Designing a minibinder against TsaE

The target is the tRNA threonylcarbamoyladenosine biosynthesis protein TsaE from Arenimonas: MTAHAADSRSPEDTAALAARLAAVCPPGMTVHLHGDLGAGKSTFARAFLQALGVRGAIKSPTYTLIETYALSDGLDAVHMDLYRIADPDEVDYLSLDDYDGRSRVMLVEWPERGEGHIPPADLRIDLAGEGDVRRIRIDARTADGAAWLAASGLNAA

The starting binder has 66 residues: NELDKLEFESEEQRKKVLKALDKLIKALEAGDKKKVKKYYRELLKITGGNEKFRRIFWKIIKKYES

Modelled complex:
């Protein structure tokens, strides 16, 4: 199984989905979060980071473009938001190279704004708001992403 | 001179920006791209990603790349 789809009727439903993936997140994963403003990308990312054990303030990268968090296992979690990028070459200066082999996960909101400058996704997540319901689709884009999705149990019938 | 157009939130922020900016310029002059990236990110953190600041920092980087 390489895909999963769910409806989320609350921020808590979105957080639960994020927590399930985070619980079994292998090292070195990249997640691309797609969706319009208000679709729940930041809710998902915050819950994911909390489930990885990030304590204290989780600062939105909307203006700073990138925020990083040291995890208890010695790896980092990286959270990016590329909405405000005007020049894609700026992404090359966010020090993504420093996280090669050192990141548990890289979460990228608005990845289309940095195409060609960010790692390809292991999981692509599409979020759409429809009234009180969020439609969430998770697509594995690599073999490692597919193994991750399988390990999460989300694909189980 | 472009720094003269910036409105700092505090004297403390101004000191931090000028210090990190000096390090950025030295890294650019040395061609040390790893340090350029480090200090660019530091400047973004100090300024909270303020777009006026970010565009000035980016202009400085691009000047040395030409």
């Amino acid at each position: 199984m390489t895909a999963h789809a769910a409806d989320s009727r609350s921020p808590e439903d979105t957080a639960a989905l994020a927590a399930r993936l985070a619980a079994v997140c292998p090292p070195g994963m990249t997640v691309h979060l797609h969706g319009d403003l208000g679709a729940g990308k930041s809710t998902f990312a915050r819950a994911f980071l909390q489930a990885l054990g990030v304590r204290g303030a989780i600062k939105s990268p909307t203006y700073t473009l990138i925020e990083t968090y040291a995890l208890s296992d010695g790896l980092d979690a990286v959270h990016m938001d590329l909405y405000r990028i005007a020049d894609p070459d700026e992404v090359d200066y966010l020090s993504l190279d420093d996280y090669d082999g050192r990141s548990r996960v890289m979460l990228v909101e608005w990845p289309e704004r940095g195409e060609g400058h960010i790692p390809p996704a292991d999981l692509r997540i599409d979020l759409a708001g429809e009234g009180d319901v969020r439609r969430i689709r998770i697509d594995a884009r690599t073999a490692d992403g597919a193994a991750w999705l399988a390990a999460s149990g989300l694909n189980a019938a | 001179n472009e720094l003269d157009k910036l409105e700092f939130e505090s004297e403390e922020q101004r000191k931090k920006v000028l210090k990190a900016l000096d390090k950025l310029i030295k890294a650019l002059e040395a061609g040390d791209k790893k340090k350029v990236k480090k200090y660019y990110r530091e400047l973004l953190k100090i300024t909270g990603g303020n777009e006026k600041f970010r565009r000035i920092f980016w202009k400085i980087i691009k000047k040395y790349e030409s």

The site on the target is largely acidic. Its helices supply D89, E90, D92, Y93, L94, D97 and D98, and its loops supply Y63, T64, L65, R84, I85, D87 and S95. The binder faces it with helices 2 and 3. Every structure and binding effect here is a model prediction, not an experimental finding. All substitutions are made in the binder, each on the running best, which at first is the starting sequence.

1. Problem: In helix 3, R54 forms a salt bridge with target E90 and a hydrogen bond to the backbone of target R84. W58 hydrogen-bonds to target D87 and lies against D89, E90 and Y93. Would we regret ordering R54Q with W58H? Solution: Probably; predicted binding gets far worse. No reliable pose emerges. Losing a charge pair and a broad packing surface together may be too much, though we cannot divide the blame.

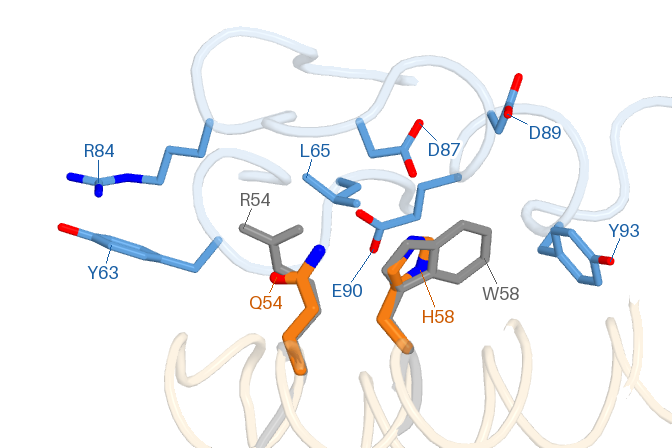
R54Q and W58H, overlaid on the earlier pose near target R84, D87, E90 and Y93, with old side chains gray, new ones orange and target residues blue. Throughout, dashed lines are the polar contacts of just the one model drawn; the text goes by what most predictions agree on, which may be fewer bonds.

2. Problem: K37, in helix 2, pairs with target D97, hydrogen-bonds to the backbone of D92 and rests against Y93 and S95. Would K37L bind better or worse than the running best? Solution: Worse, by prediction, and its placement is uncertain. Leucine has no polar tip, which probably suits this oxygen-rich patch poorly.

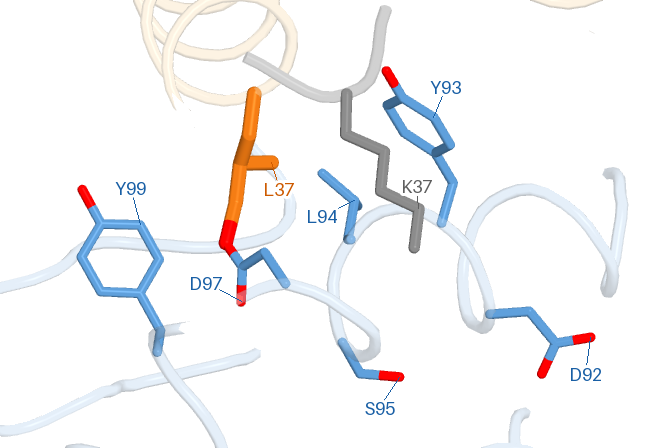
K37L beside target D92, Y93, S95 and D97.

3. Problem: In helix 3, E51 pairs with target R84, and R54 with target E90. Is the charge swap E51R with R54E likely to harm binding? Solution: Yes, it is predicted to be harmful, and the model cannot settle on a pose. The binder's net charge is unchanged, but each new side chain would presumably face a like charge.

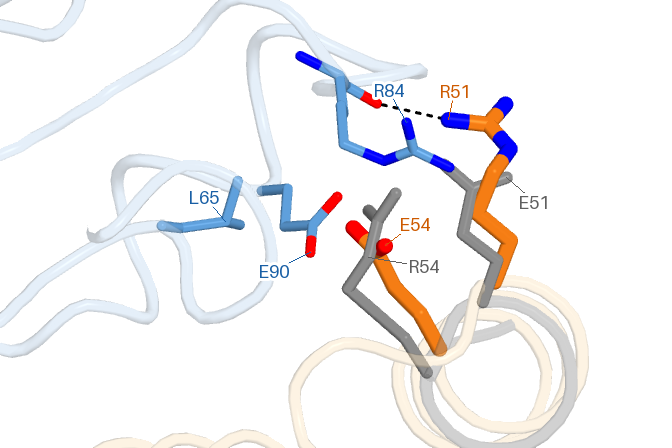
E51R and R54E near target L65, R84 and E90.

4. Problem: K33 in helix 2 only grazes target Y93, while I61 in helix 3 packs against it. May I ask whether K33R with I61L is bad news for binding? Solution: Neither good nor bad, as computed, so the running best stands. R33 hydrogen-bonds to target Y93 and L61 keeps the packing, but binder K37 loses its bond to the target backbone. Gains and losses may cancel.

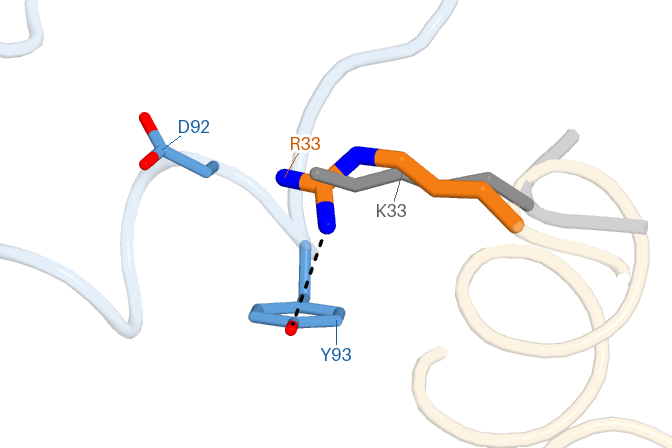
K33R beside target D92 and Y93.

5. Problem: G49, in a binder loop, scarcely reaches target Y63 and T64, and K52 in helix 3 has no lasting contact. Say we engineer in G49W and K52A: gain, loss or no real change? Solution: A predicted gain, and both are carried forward. W49 lies against target T64, A52 stays out of contact, and binder R41 gains a salt bridge to target D98. A large ring plausibly covers surface that glycine leaves bare, although the substitutions are not tested separately.

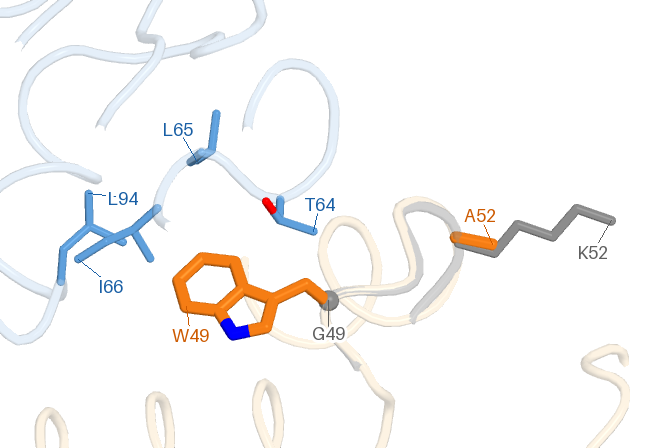
G49W and K52A, with the old binder overlaid on the new pose, near target T64, L65 and I66.

6. Problem: In helix 3, E51 now only brushes target R84, and E65 hydrogen-bonds to target Y93. How, do E51D and E65T change binding? Solution: They boost predicted binding, and both join the running best. D51 forms a salt bridge with target R84, while T65 hardly meets Y93 and binder R41 loses its pairing with target D98. The shorter acid may place its charge better, and the bond from E65 appears dispensable.

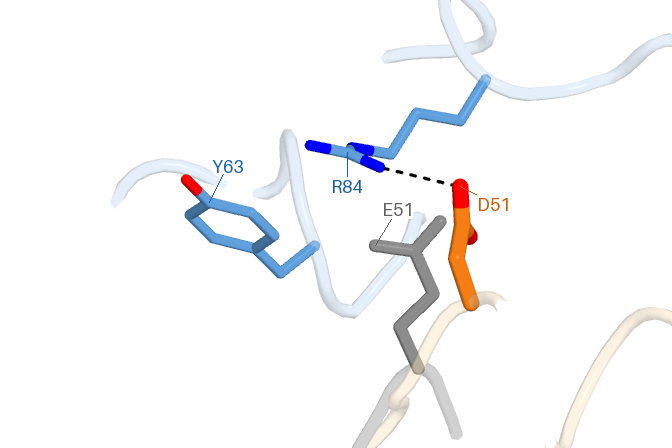
E51D beside target Y63 and R84.

7. Problem: Binder K37 pairs with target D97 and leans on Y93, while binder D51 pairs with target R84. Would we regret ordering K37Q with D51N? Solution: Probably; computed binding is far worse, with no trustworthy pose. Both charges give way to neutral amides, so this design alone cannot tell us which loss matters.

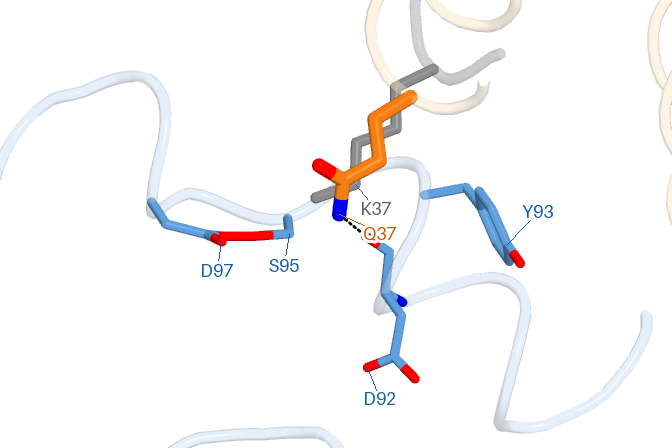
K37Q near target D92, Y93, S95 and D97.

8. Problem: V36 in helix 2 sits against target Y93. Binder W58 covers target D89, E90 and Y93 and hydrogen-bonds to D87. Would V36K with W58Y bind better or worse than the running best? Solution: Far worse in the prediction, which offers no dependable pose. Lysine may bring an unwelcome charge into the packing around target Y93, or tyrosine may fit poorly at binder position 58.

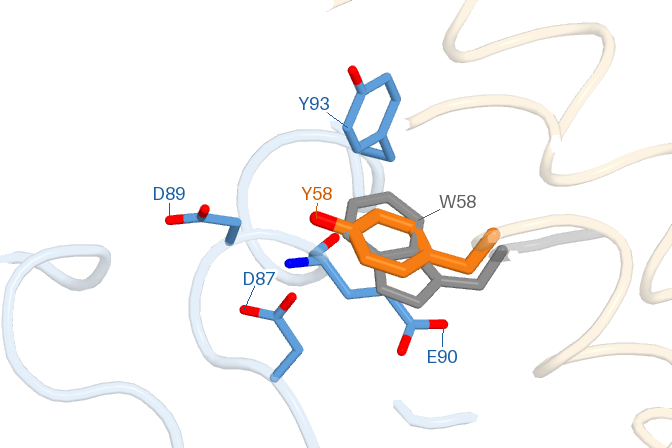
W58Y near target D87, D89, E90 and Y93.

9. Problem: Y40 in helix 2 hydrogen-bonds to target E90 and packs against E90 and Y93. Binder R54 holds target E90 and the R84 backbone. Is Y40F with R54F likely to be harmful? Solution: Yes, the predicted harm is large. F40 touches target Y93 and L94, and F54 touches E90, but their polar bonds are gone. The likely cost is covering a carboxylate while removing its partners.

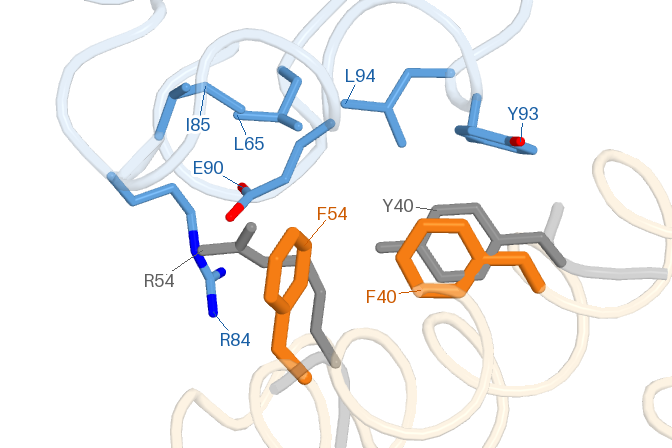
Y40F and R54F among target R84, E90, Y93 and L94.

10. Problem: Binder W49 rests on target Y63 and T64, and binder D51 pairs with target R84. Might I ask whether reverting them, W49G with D51E, is bad news? Solution: Yes, bad news for predicted binding. G49 hardly reaches the target loop, whereas E51 keeps the salt bridge. That points toward the lost tryptophan packing, without clearing the longer acid.

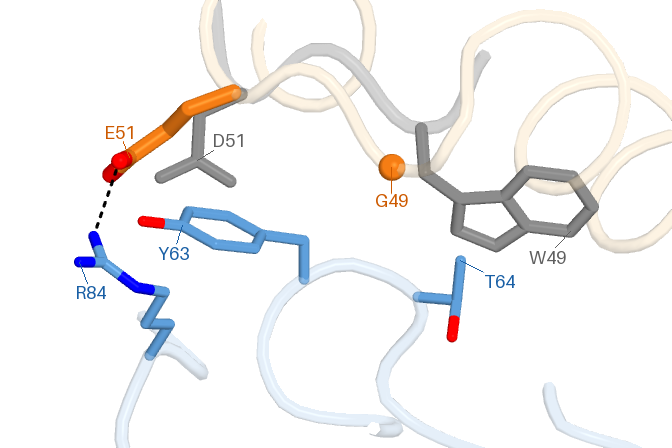
W49G and D51E near target Y63, T64 and R84.

11. Problem: R41 in helix 2 now lies against target S95. Binder W58 still bonds to target D87 and packs against D89, E90 and Y93. Say we make R41K and W58M: gain, loss or no real change? Solution: A computed gain, and both are kept. K41 only skims target S95. M58 gives up target D87 but retains the other packing, while binder W49 adds contact with target L65 and a backbone hydrogen bond to R84. Flexible methionine may let the binder settle better, though K41 could contribute.

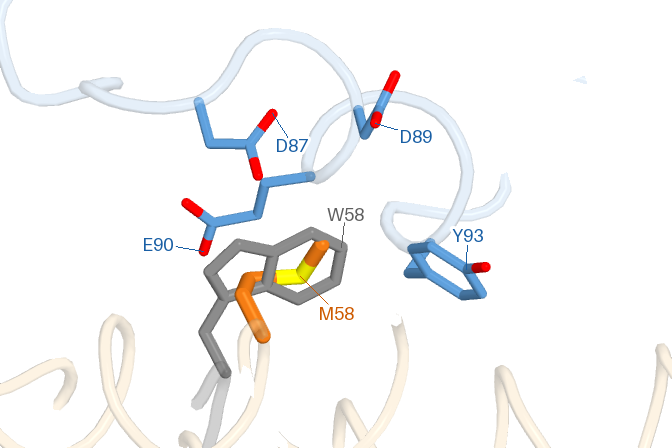
W58M beside target D87, D89, E90 and Y93.

12. Problem: Binder K41 makes only slight contact with target S95, and binder D51 pairs with target R84. How do K41A and D51E change binding? Solution: They erode it, the model predicts. A41 has no stable contact, E51 slips almost clear of target R84, and binder W49 loses its contacts with target L65 and R84. Glutamate again seems a less dependable partner than aspartate, but K41A may share the cost.

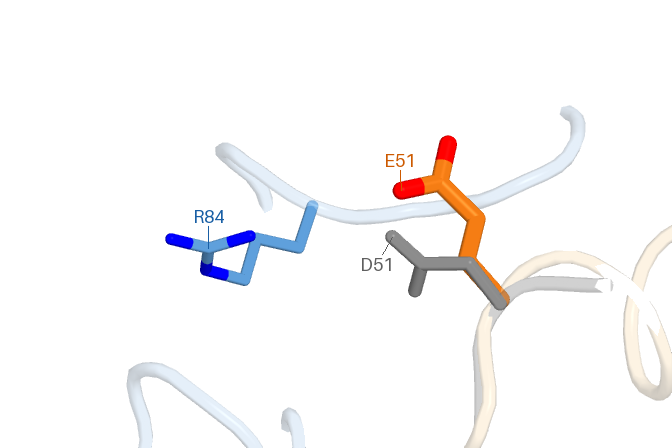
D51E beside target R84.

13. Problem: Binder K37 pairs with target D97 and touches Y93, while N50, in the binder loop, grazes target R84. Would we regret ordering K37N with N50Y? Solution: Probably; predicted binding gets worse. N37 still touches target Y93 but makes no bond to D97, and Y50 remains peripheral. Asparagine may be too short to reach the acid, though the tyrosine's effect is unresolved.

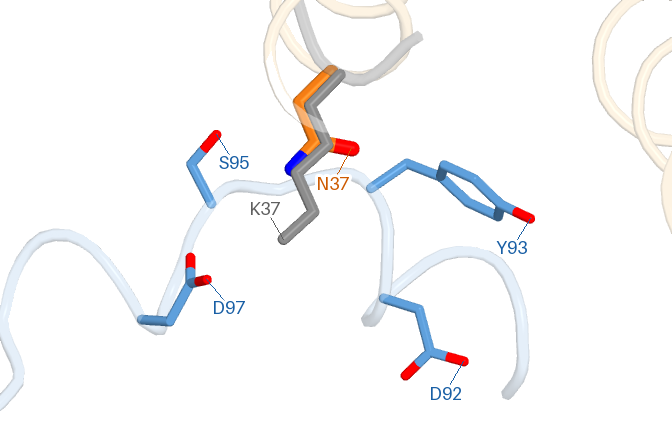
K37N near target D92, Y93, S95 and D97.

14. Problem: Binder K37 and D51 still form salt bridges with target D97 and R84, respectively. Would K37Q with D51Q bind better or worse than the running best? Solution: Far worse, as modelled. Q37 touches target Y93 and hydrogen-bonds to the D92 backbone. Q51 bonds only to the backbone of target R84, and binder W49 loses its hold on target L65 and R84. The missing charge pair with R84 may loosen this end of the interface.

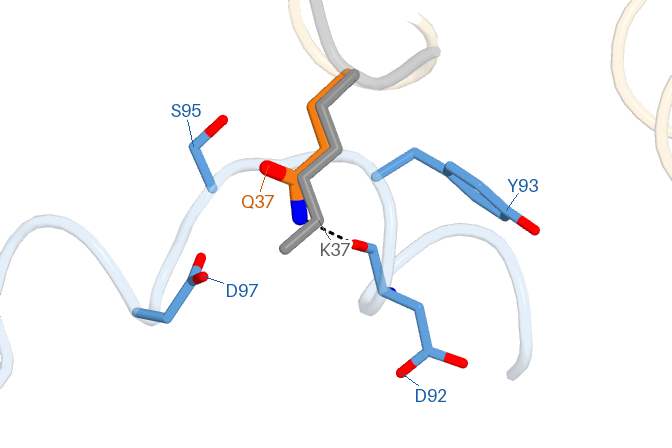
K37Q beside target D92, Y93, S95 and D97.

15. Problem: Binder K37 has the same contacts with target D97 and Y93. Is K37Q on its own likely to be harmful? Solution: No, it is predicted to be beneficial, and it joins the running best. Q37 hydrogen-bonds to target D97 and the D92 backbone, and packs against Y93 and S95. Binder K34 now pairs with target D97 and D98, and binder K41 bonds to target S95. Glutamine seems to offer reach and polar bonds while a neighbor supplies the charge. This implicates D51Q in design 14 and, less directly, D51N in design 7.

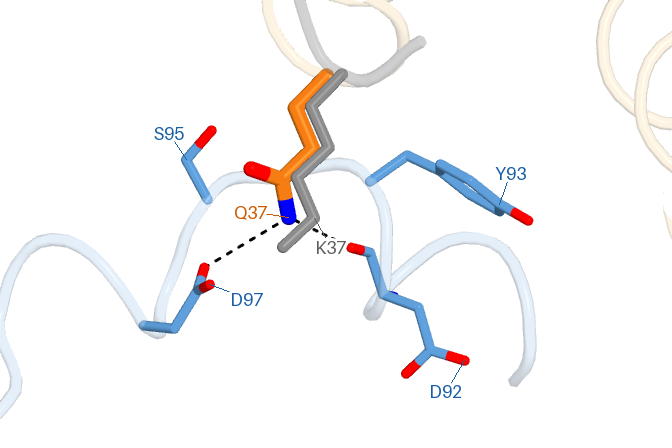
K37Q with target D92, Y93, S95 and D97.

16. Problem: F53, in helix 3, has no persistent contact with the target. If you don't mind my asking, is F53H bad news? Solution: Neither good nor bad in the prediction, so it is not kept. H53 also stays clear of the target, which probably explains the tolerance.

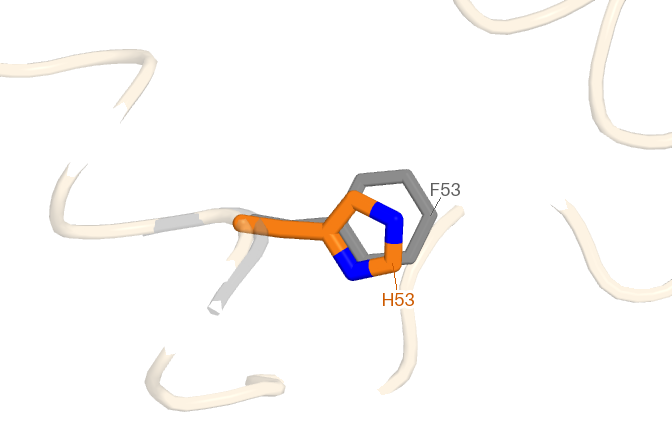
F53H, with no target residue close enough to draw.

17. Problem: Binder K33 just brushes target D92, and binder D51 pairs with target R84. Say we introduce K33L and D51I: gain, loss or no real change? Solution: A large predicted loss, with no convincing pose. Isoleucine cannot pair with arginine, which fits the other results at position 51, although K33L is not tested alone.

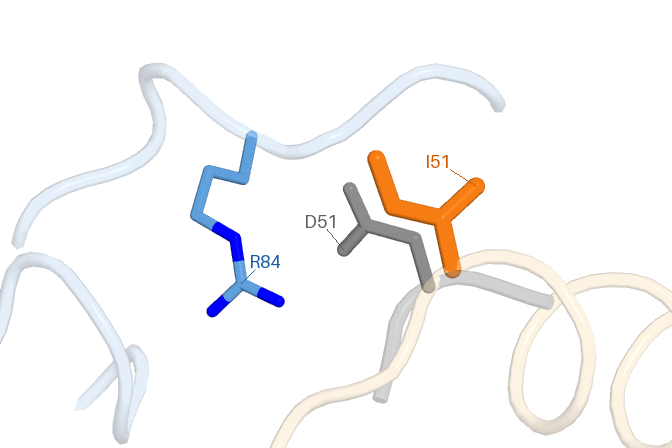
D51I, overlaid on the earlier pose, beside target R84.

The best overall is design 15, which carries K37Q, R41K, G49W, E51D, K52A, W58M and E65T. It is predicted to bind far better than the start, with a confidently modelled interface: NELDKLEFESEEQRKKVLKALDKLIKALEAGDKKKVQKYYKELLKITGWNDAFRRIFMKIIKKYTS

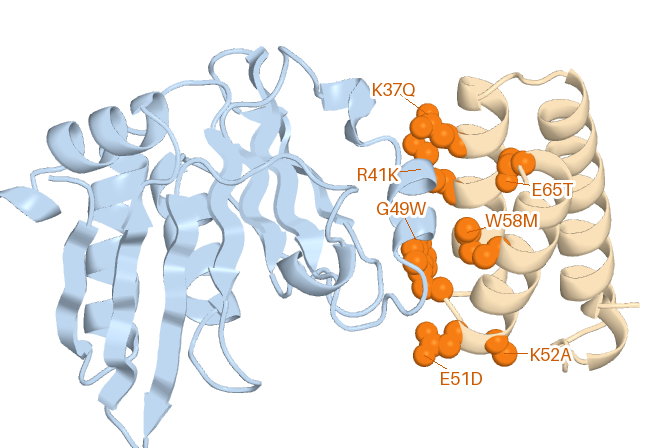
The final complex, with the target pale blue, the binder pale orange and side chains that differ from the start as orange spheres.

What does this target want? The predictions favor a cluster of binder V36, Y40, M58 and I61 around target Y93, with a long polar residue, best glutamine, at binder position 37. They favor keeping the Y40 hydroxyl and R54 charge against target E90, an aspartate at binder position 51 for target R84, and a bulky W49 against target Y63 and T64. At the edges, binder K34 pairs with target D97 and D98, and binder K62 with target D87 and D89, though neither lysine is tested by substitution.

The predictions disfavor leucine at binder position 37, a neutral or positive residue at 51, and replacing R54. Lysine at 36, asparagine at 37, and histidine or tyrosine at 58 are also suspect. Most of this evidence comes from paired substitutions, so it is firmest at position 37, where single substitutions stand behind it.